A tryptophan near the C terminus of the target, an integral membrane protein from Sordariomycetes, stands out in a largely helical site rich in small and nonpolar residues. The designs compared against this site are variants of an 89-residue minibinder. All structures and outcomes described here are computed predictions, and none comes from an experiment.

The target sequence is: MSIQAIADASNFSFGAACILSALPFVGVPFPNKRAADYYAGKSRWMSELSGGWLSPAQAGVFGAALRVAVGTAVLLPGTREAALLANGAIVTYGTFAARRDGKPMLPQWGMLGAVAWCFVLGRLAR

The starting binder is: SKSKIKKELSKIYFEAFFYPFEYFVFLQIVVTVYVIADDDDADDDMVEELFELVVEAKDLLDDEDIDEDKVVETVGKIVKIMVDYILSQ

Co-folded model of the target and the binder:
């Protein structure tokens, strides 16, 4: 078993999940009510983070676009590392903002953990 | 058996794909444990322990009121075992 096999599986899983997680933001319902409620609340929070510049619907579309772009870039070996770094920077800001705004921290740690896992495995596999 | 564990991990992965949080690390954990379980040279007791911890983590994430401290603790145990395995390769 090689580190490359684990890294490839992890990056594929991350990229695919990232793309598919865009669906709730554009009106494709998740079957899980807790997930649906989470994504609705996240669109509202992203709107607030924009200072009200974006409506919750517009913030959701922006979030969906970012998820598709990052996920696609992670699936491509040539852009993978850059995409993980960019996503890590975005989630780092989100972590501080969630702490400041009293939002649940577990989703932030989960996303940071996933980015770190994929990035470190990619570096080790080189 | 490792064959049963891999089958159950696939089921867990598919179910966790629709979790309400951005628990992408749990998806990475499940797929990593699956790849480790697929390794014929991986210690059977280690694979069994990893699987039991994954099931525990999934049960915690399925709870109506998620105990975040317990999730972190359980994931930490999984990550330690996975890292030890990876560094031994």
């Amino acid at each position: 078993m090689s580190i490359q096999a684990i890294a490839d599986a992890s990056n594929f899983s991350f990229g695919a999940a990232c793309i598919l997680s865009a669906l709730p933001f554009v009106g494709v319902p998740f079957p899980n009510k807790r997930a649906a409620d989470y994504y609705a609340g996240k669109s509202r929070w992203m709107s607030e983070l924009s200072g009200g510049w974006l409506s919750p619907a517009q913030a959701g579309v922006f979030g969906a676009a970012l998820r598709v772009a990052v996920g696609t870039a992670v699936l491509l070996p040539g852009t993978r590392e850059a995409a993980l770094l960019a996503n890590g920077a975005i989630v780092t800001y989100g972590t501080f903002a969630a702490r400041r705004d009293g939002k649940p921290m577990l989703p932030q740690w989960g996303m940071l953990g996933a980015v770190a896992w994929c990035f470190v495995l990619g570096r080790l596999a080189r | 058996s490792k064959s049963k564990i891999k089958k159950e991990l696939s089921k867990i992965y598919f179910e966790a794909f629709f979790y309400p949080f951005e628990y992408f690390v749990f998806l990475q954990i499940v797929v990593t444990v699956y790849v480790i379980a697929d390794d014929d040279d991986a210690d059977d007791d280690m694979v069994e322990e990893l699987f039991e911890l994954v099931v525990e983590a999934k049960d915690l994430l399925d709870d109506e009121d998620i105990d975040e401290d317990k999730v972190v603790e359980t994931v930490g145990k999984i990550v330690k075992i996975m890292v030890d395995y990876i560094l031994s390769q």

At the outset, that tryptophan, W117, meets Q28 and T32 of the binder's second helix and M82 and I86 of its fourth. The second helix runs across the site, from target Y38 to target M1. Each round alters the parent sequence, meaning the best design up to that point.

The first round pairs P20V with T32I, which appears to compromise predicted binding. In the loop before the second helix, proline rests against target R34, A35 and Y38, whereas valine only grazes R34. Isoleucine stays against target W117 but cannot make threonine's hydrogen bond to it. Either loss could matter, and neither swap is kept.

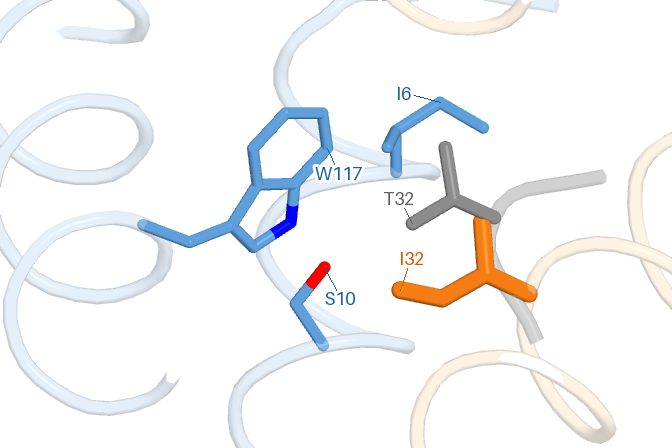
T32I beside target I6, S10 and W117, with the old side chain gray, the new one orange and target residues blue. In every panel, a dashed line is a polar contact in that particular model; the text goes by what most predictions agree on, which may be fewer bonds.

With E22T and V25F, the modelled hold on the target tightens. Both lie in the second helix, where threonine settles against target Y38 and Y39 in place of a glutamate that merely brushes P107. Phenylalanine covers target G110, G113 and A114 as valine does, while adding contact with W117 and a hydrogen bond between its backbone and that of G110. Their contributions cannot be separated, and both swaps enter the parent sequence.

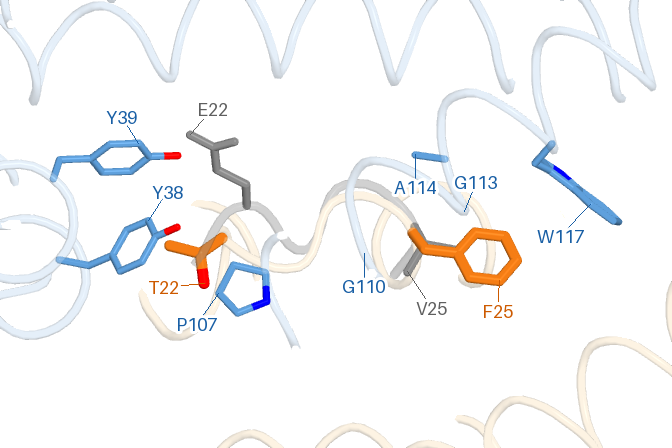
V25F and E22T with target Y38, Y39, G110 and W117.

The model suggests that F21Y with Y23S leaves affinity about where it was. At the head of the second helix, residue 21 trades target S21, F30 and Y39 for R34 and P107, while the small serine gives up tyrosine's contact with target L106 and P107. New contacts from binder F17 and F18 to target F30 may compensate. The parent sequence stands.

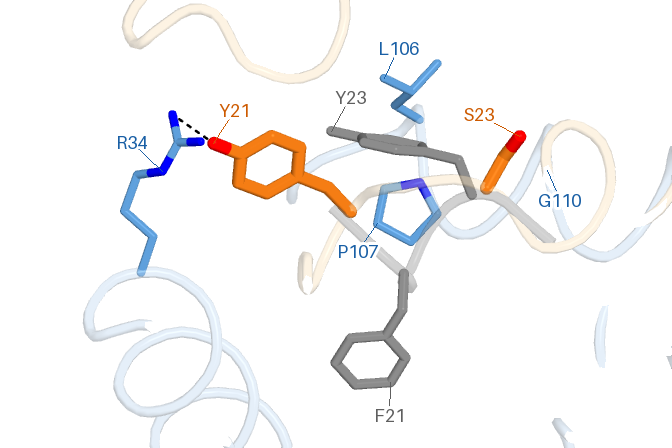
F21Y and Y23S near target R34, L106 and P107, with the old binder overlaid on the new pose.

In the calculations, F25L with Q28N appears neutral and is not adopted. Leucine preserves the backbone hydrogen bond to target G110 but falls short of W117. Asparagine leaves target F14, lies against S10 and W117, and bonds to the backbone of A114. The middle of the second helix seems to accept smaller side chains.

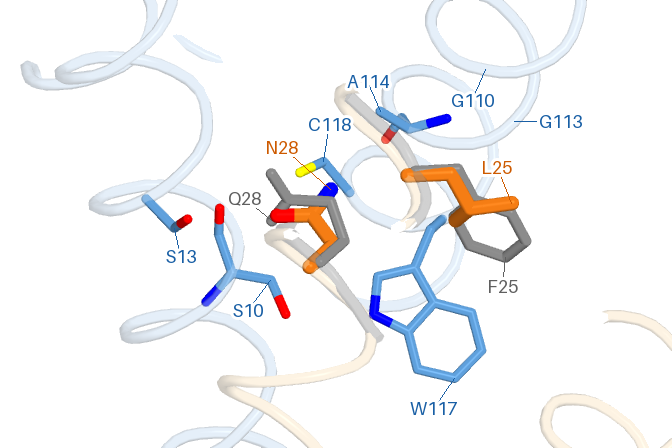
Q28N and F25L among target S10, G110, A114 and W117.

With Y13H and D39W, the binder's predicted hold loosens greatly. Histidine in the first helix loses tyrosine's hydrogen bond to target S13 and finds no lasting partner. In the loop after the second helix, tryptophan replaces aspartate's packing against target M1 with a bond to its backbone and contact with I3. The whole binder shifts, and its F17 leaves target A17 and L20. Either swap might cause this, and both are dropped.

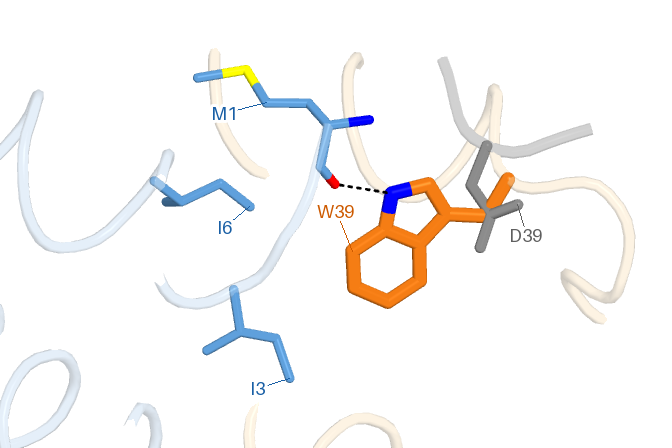
D39W near target M1, I3 and I6, with the old binder overlaid on the new pose.

Taken alone, F21Y leaves computed affinity much as before. Tyrosine lies against target Y38 and P107 instead of S21, F30 and Y39, apparently an even exchange, and its hydroxyl gains no hydrogen bond. The parent sequence keeps phenylalanine.

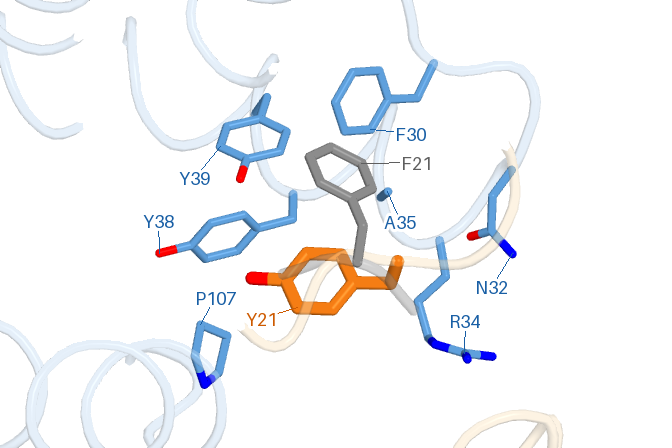
F21Y with target F30, Y38, Y39 and P107.

The round combining F21P and V83T appears neutral for predicted binding. Proline, often tolerated in the first turn of a helix, sits against target Y38 and Y39, while threonine in the fourth helix retains little of valine's contact with target W117. Neither swap is kept, but the result implies that an aromatic ring at binder position 21 is dispensable.

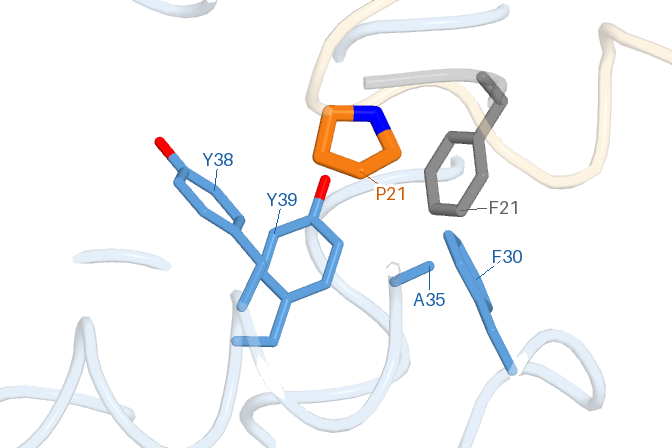
F21P beside target Y38 and Y39, with the old binder overlaid on the new pose.

With Q28D and V35L, the modelled grip becomes firmer. Aspartate keeps glutamine's contact with target W117 but exchanges F14 and A114 for S10. Leucine, near the end of the second helix, touches target M1 and I6 but no longer A5. These local changes do not readily explain the gain, though binder Y85 and Q89 also acquire hydrogen bonds to the backbone of target M1. Both swaps are carried forward.

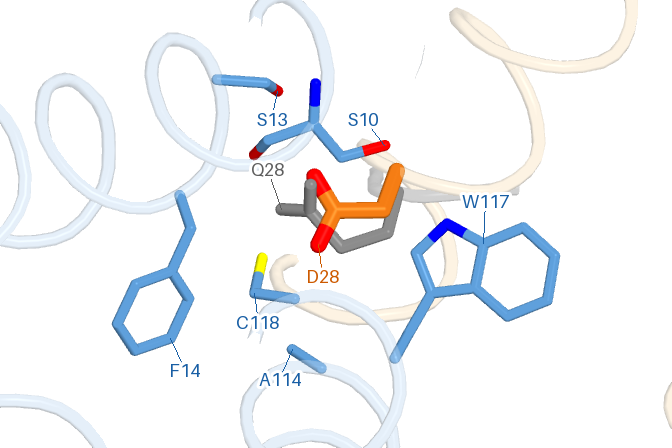
Q28D with target S10, F14, A114 and W117.

The model suggests that F21D leaves affinity higher than before. In the current parent sequence, phenylalanine has no stable partner. Aspartate forms salt bridges with target K42 and R67, hydrogen bonds with Y38 and Y39, and close contacts with P107 and M111. The likely reason is that a carboxylate complements this cluster of positive charges and hydrogen bond donors as a nonpolar ring cannot. The swap joins the parent sequence.

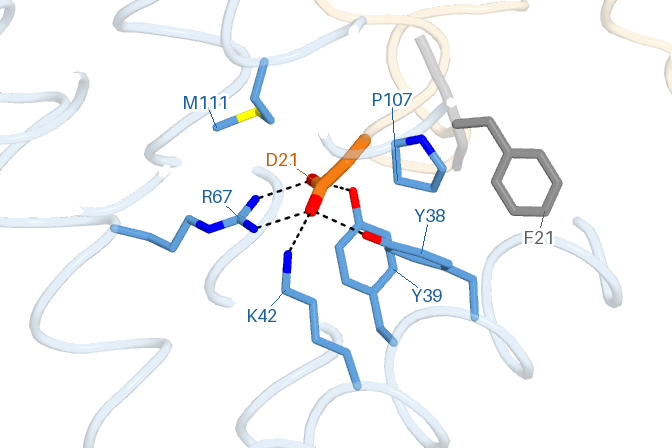
F21D among target Y38, Y39, K42 and R67, with the old binder overlaid on the new pose.

According to the prediction, P20F with E68K makes little difference. Phenylalanine extends proline's contacts with target A35 and Y38 to R34 and Y39, but binder Y19 and D21 lose their backbone hydrogen bonds to target Y39, perhaps cancelling any benefit. In the fourth helix, residue 68 meets target L106 with either charge. The parent sequence is unchanged.

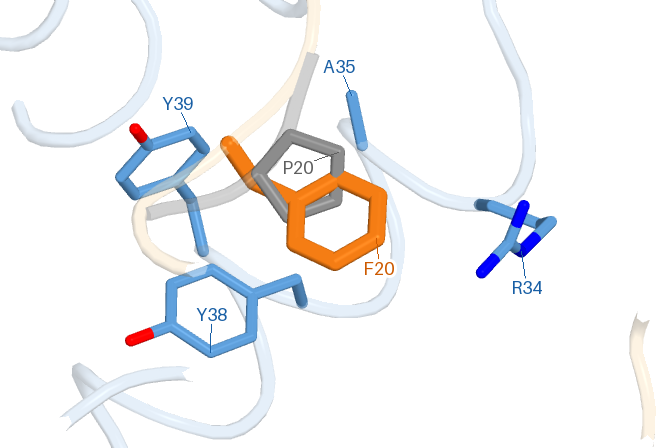
P20F against target R34, A35, Y38 and Y39.

With F17L and D21Y, the computed hold slackens. Leucine in the first helix scarcely reaches target A17, where phenylalanine spans A16, A17 and L20. Tyrosine still touches target Y38 and P107 but forfeits aspartate's salt bridges and hydrogen bonds. Lost nonpolar packing and lost charge pairing may both contribute, and the swaps are discarded.

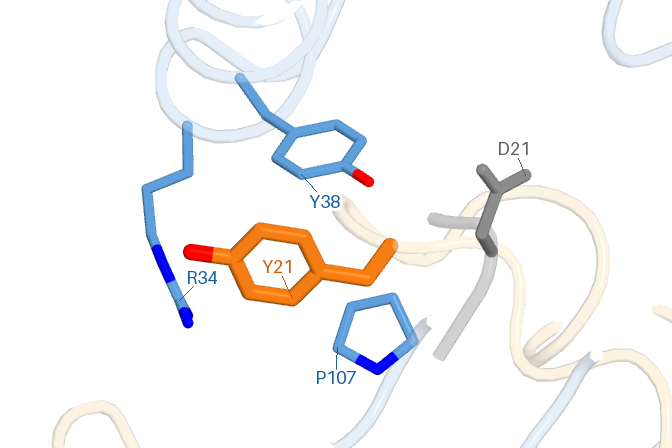
D21Y near target R34, Y38 and P107, with the old binder overlaid on the new pose.

F25T is expected to leave affinity roughly where it was. Threonine gives up the ring's packing against target G113, A114 and W117, but keeps the backbone bond to G110 and adds side-chain hydrogen bonds to the backbones of G110 and A114. Small residues leave the target's main chain accessible here, so polar bonds can plausibly stand in for bulk. F25 remains in the parent sequence.

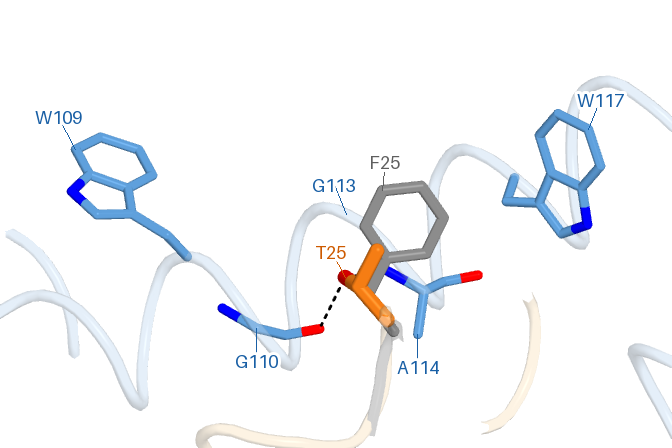
F25T beside target G110, G113, A114 and W117.

In the model, D21T with Y23W appears to impair binding. Threonine is polar but uncharged, and it sustains none of aspartate's contacts. Tryptophan exchanges tyrosine's hydrogen bond to target R34 for one to the backbone of L106, and lies against L106 and G110. Loss of the carboxylate is the likelier cause, although this round does not isolate it. Neither swap is retained.

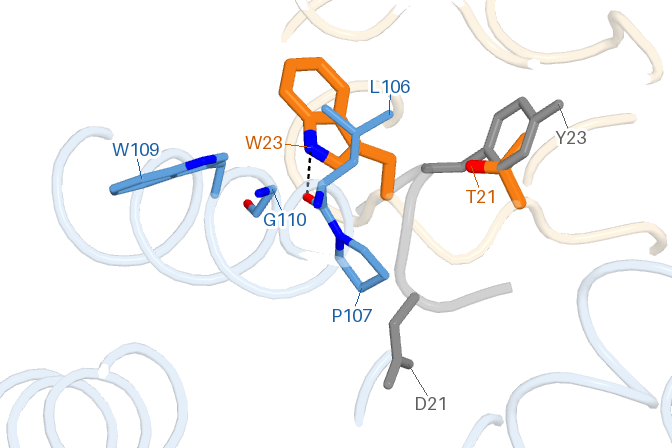
D21T and Y23W near target L106, P107 and G110, with the old binder overlaid on the new pose.

With F17Y and I66Y, the predicted hold is essentially unchanged. Tyrosine at 17 covers the same target A16, A17 and L20 as phenylalanine, and residue 66, in the loop before the fourth helix, still meets target L106. The added hydroxyls seem to offer these nonpolar patches nothing, and the parent sequence stays.

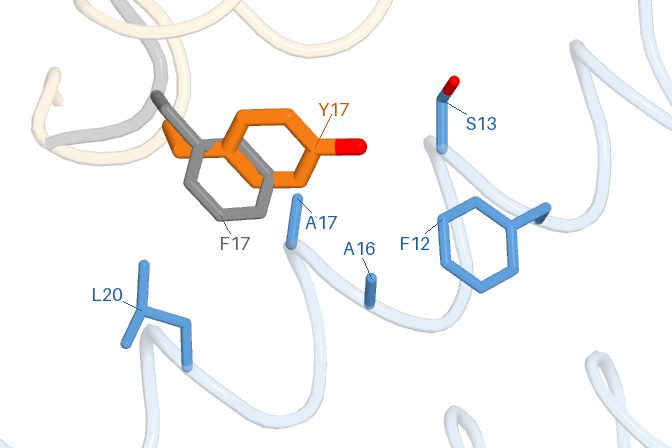
F17Y against target A16, A17 and L20.

The model puts affinity at about the same level after D28L and L35H. Leucine adds target S13, F14 and A114 to aspartate's contacts with S10 and W117, while histidine keeps those with target M1 and I6. Binder Y85 loses its hydrogen bond to target M1. The pair is not adopted, but it suggests that binder position 28 does not require a charge.

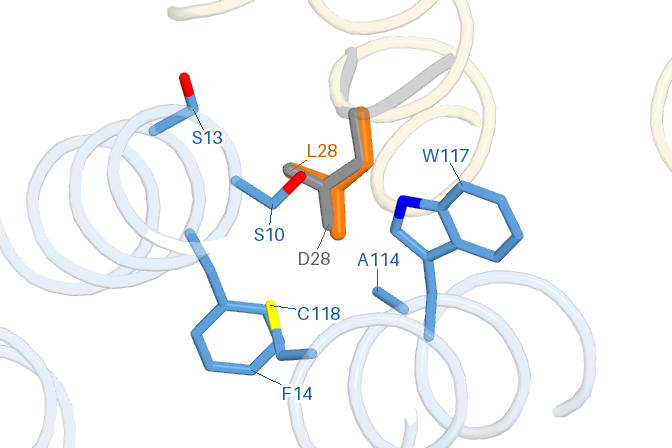
D28L among target S10, S13, F14, A114 and W117.

Y13R with I66N appears neutral in the calculations and is also set aside. Arginine loses tyrosine's packing against target S13 yet preserves the hydrogen bond, possibly because it has the reach that histidine lacks. Asparagine remains against target L106, as isoleucine and tyrosine do at this loop position.

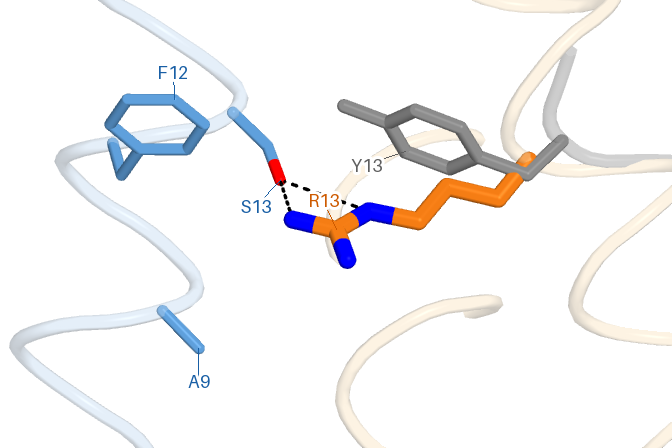
Y13R with target A9, F12 and S13.

With F24N and Y85R, the modelled hold weakens. Phenylalanine in the second helix fills a nonpolar patch formed by target F14, A17, C18 and M111, whereas the smaller, polar asparagine loses A17 and C18 while picking up A114. Arginine in the fourth helix hardly contacts target M1 and lacks tyrosine's hydrogen bond to it. Since that bond also disappears in neutral rounds, F24N is the more probable cause, though it is not tested alone. Both swaps are rejected.

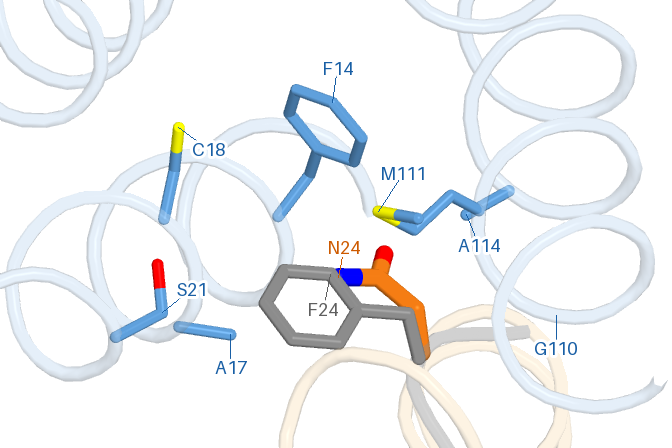
F24N among target F14, A17, C18 and M111.

The best design overall therefore carries F21D, E22T, V25F, Q28D and V35L. It is predicted to bind far better than the starting design, and its interface is modelled with confidence.

Its sequence is: SKSKIKKELSKIYFEAFFYPDTYFFFLDIVVTVYLIADDDDADDDMVEELFELVVEAKDLLDDEDIDEDKVVETVGKIVKIMVDYILSQ

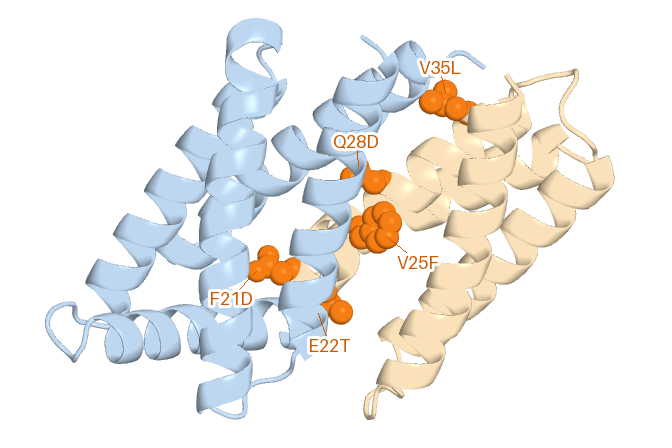
The whole final complex, with the target pale blue, the binder pale orange and side chains that differ from the start as orange spheres.

Taken together, the predictions favor a binder whose second helix begins with a charged anchor and continues across a mostly nonpolar surface. The clearest preference is for aspartate at binder position 21, facing target K42, R67, Y38 and Y39, since this is the only gain traced to a single swap. Paired swaps suggest, less firmly, an aromatic ring at 17 for target A16, A17 and L20, a large nonpolar side chain at 24 for target F14, C18 and M111, and a long hydrogen bond donor at 13 for target S13.

Around target W117, the favored design has threonine at binder position 32, supported by M82 and I86. Nearby binder positions are more permissive: 25 accepts phenylalanine, leucine or threonine, each with a backbone bond to target G110, and 28 accepts polar or nonpolar side chains. Extra bulk at binder positions 20 and 66 brings no evident gain. The predictions argue against removing the carboxylate at 21 or shrinking the rings at 17 and 24, and they disfavor P20V with T32I and, most strongly, Y13H with D39W.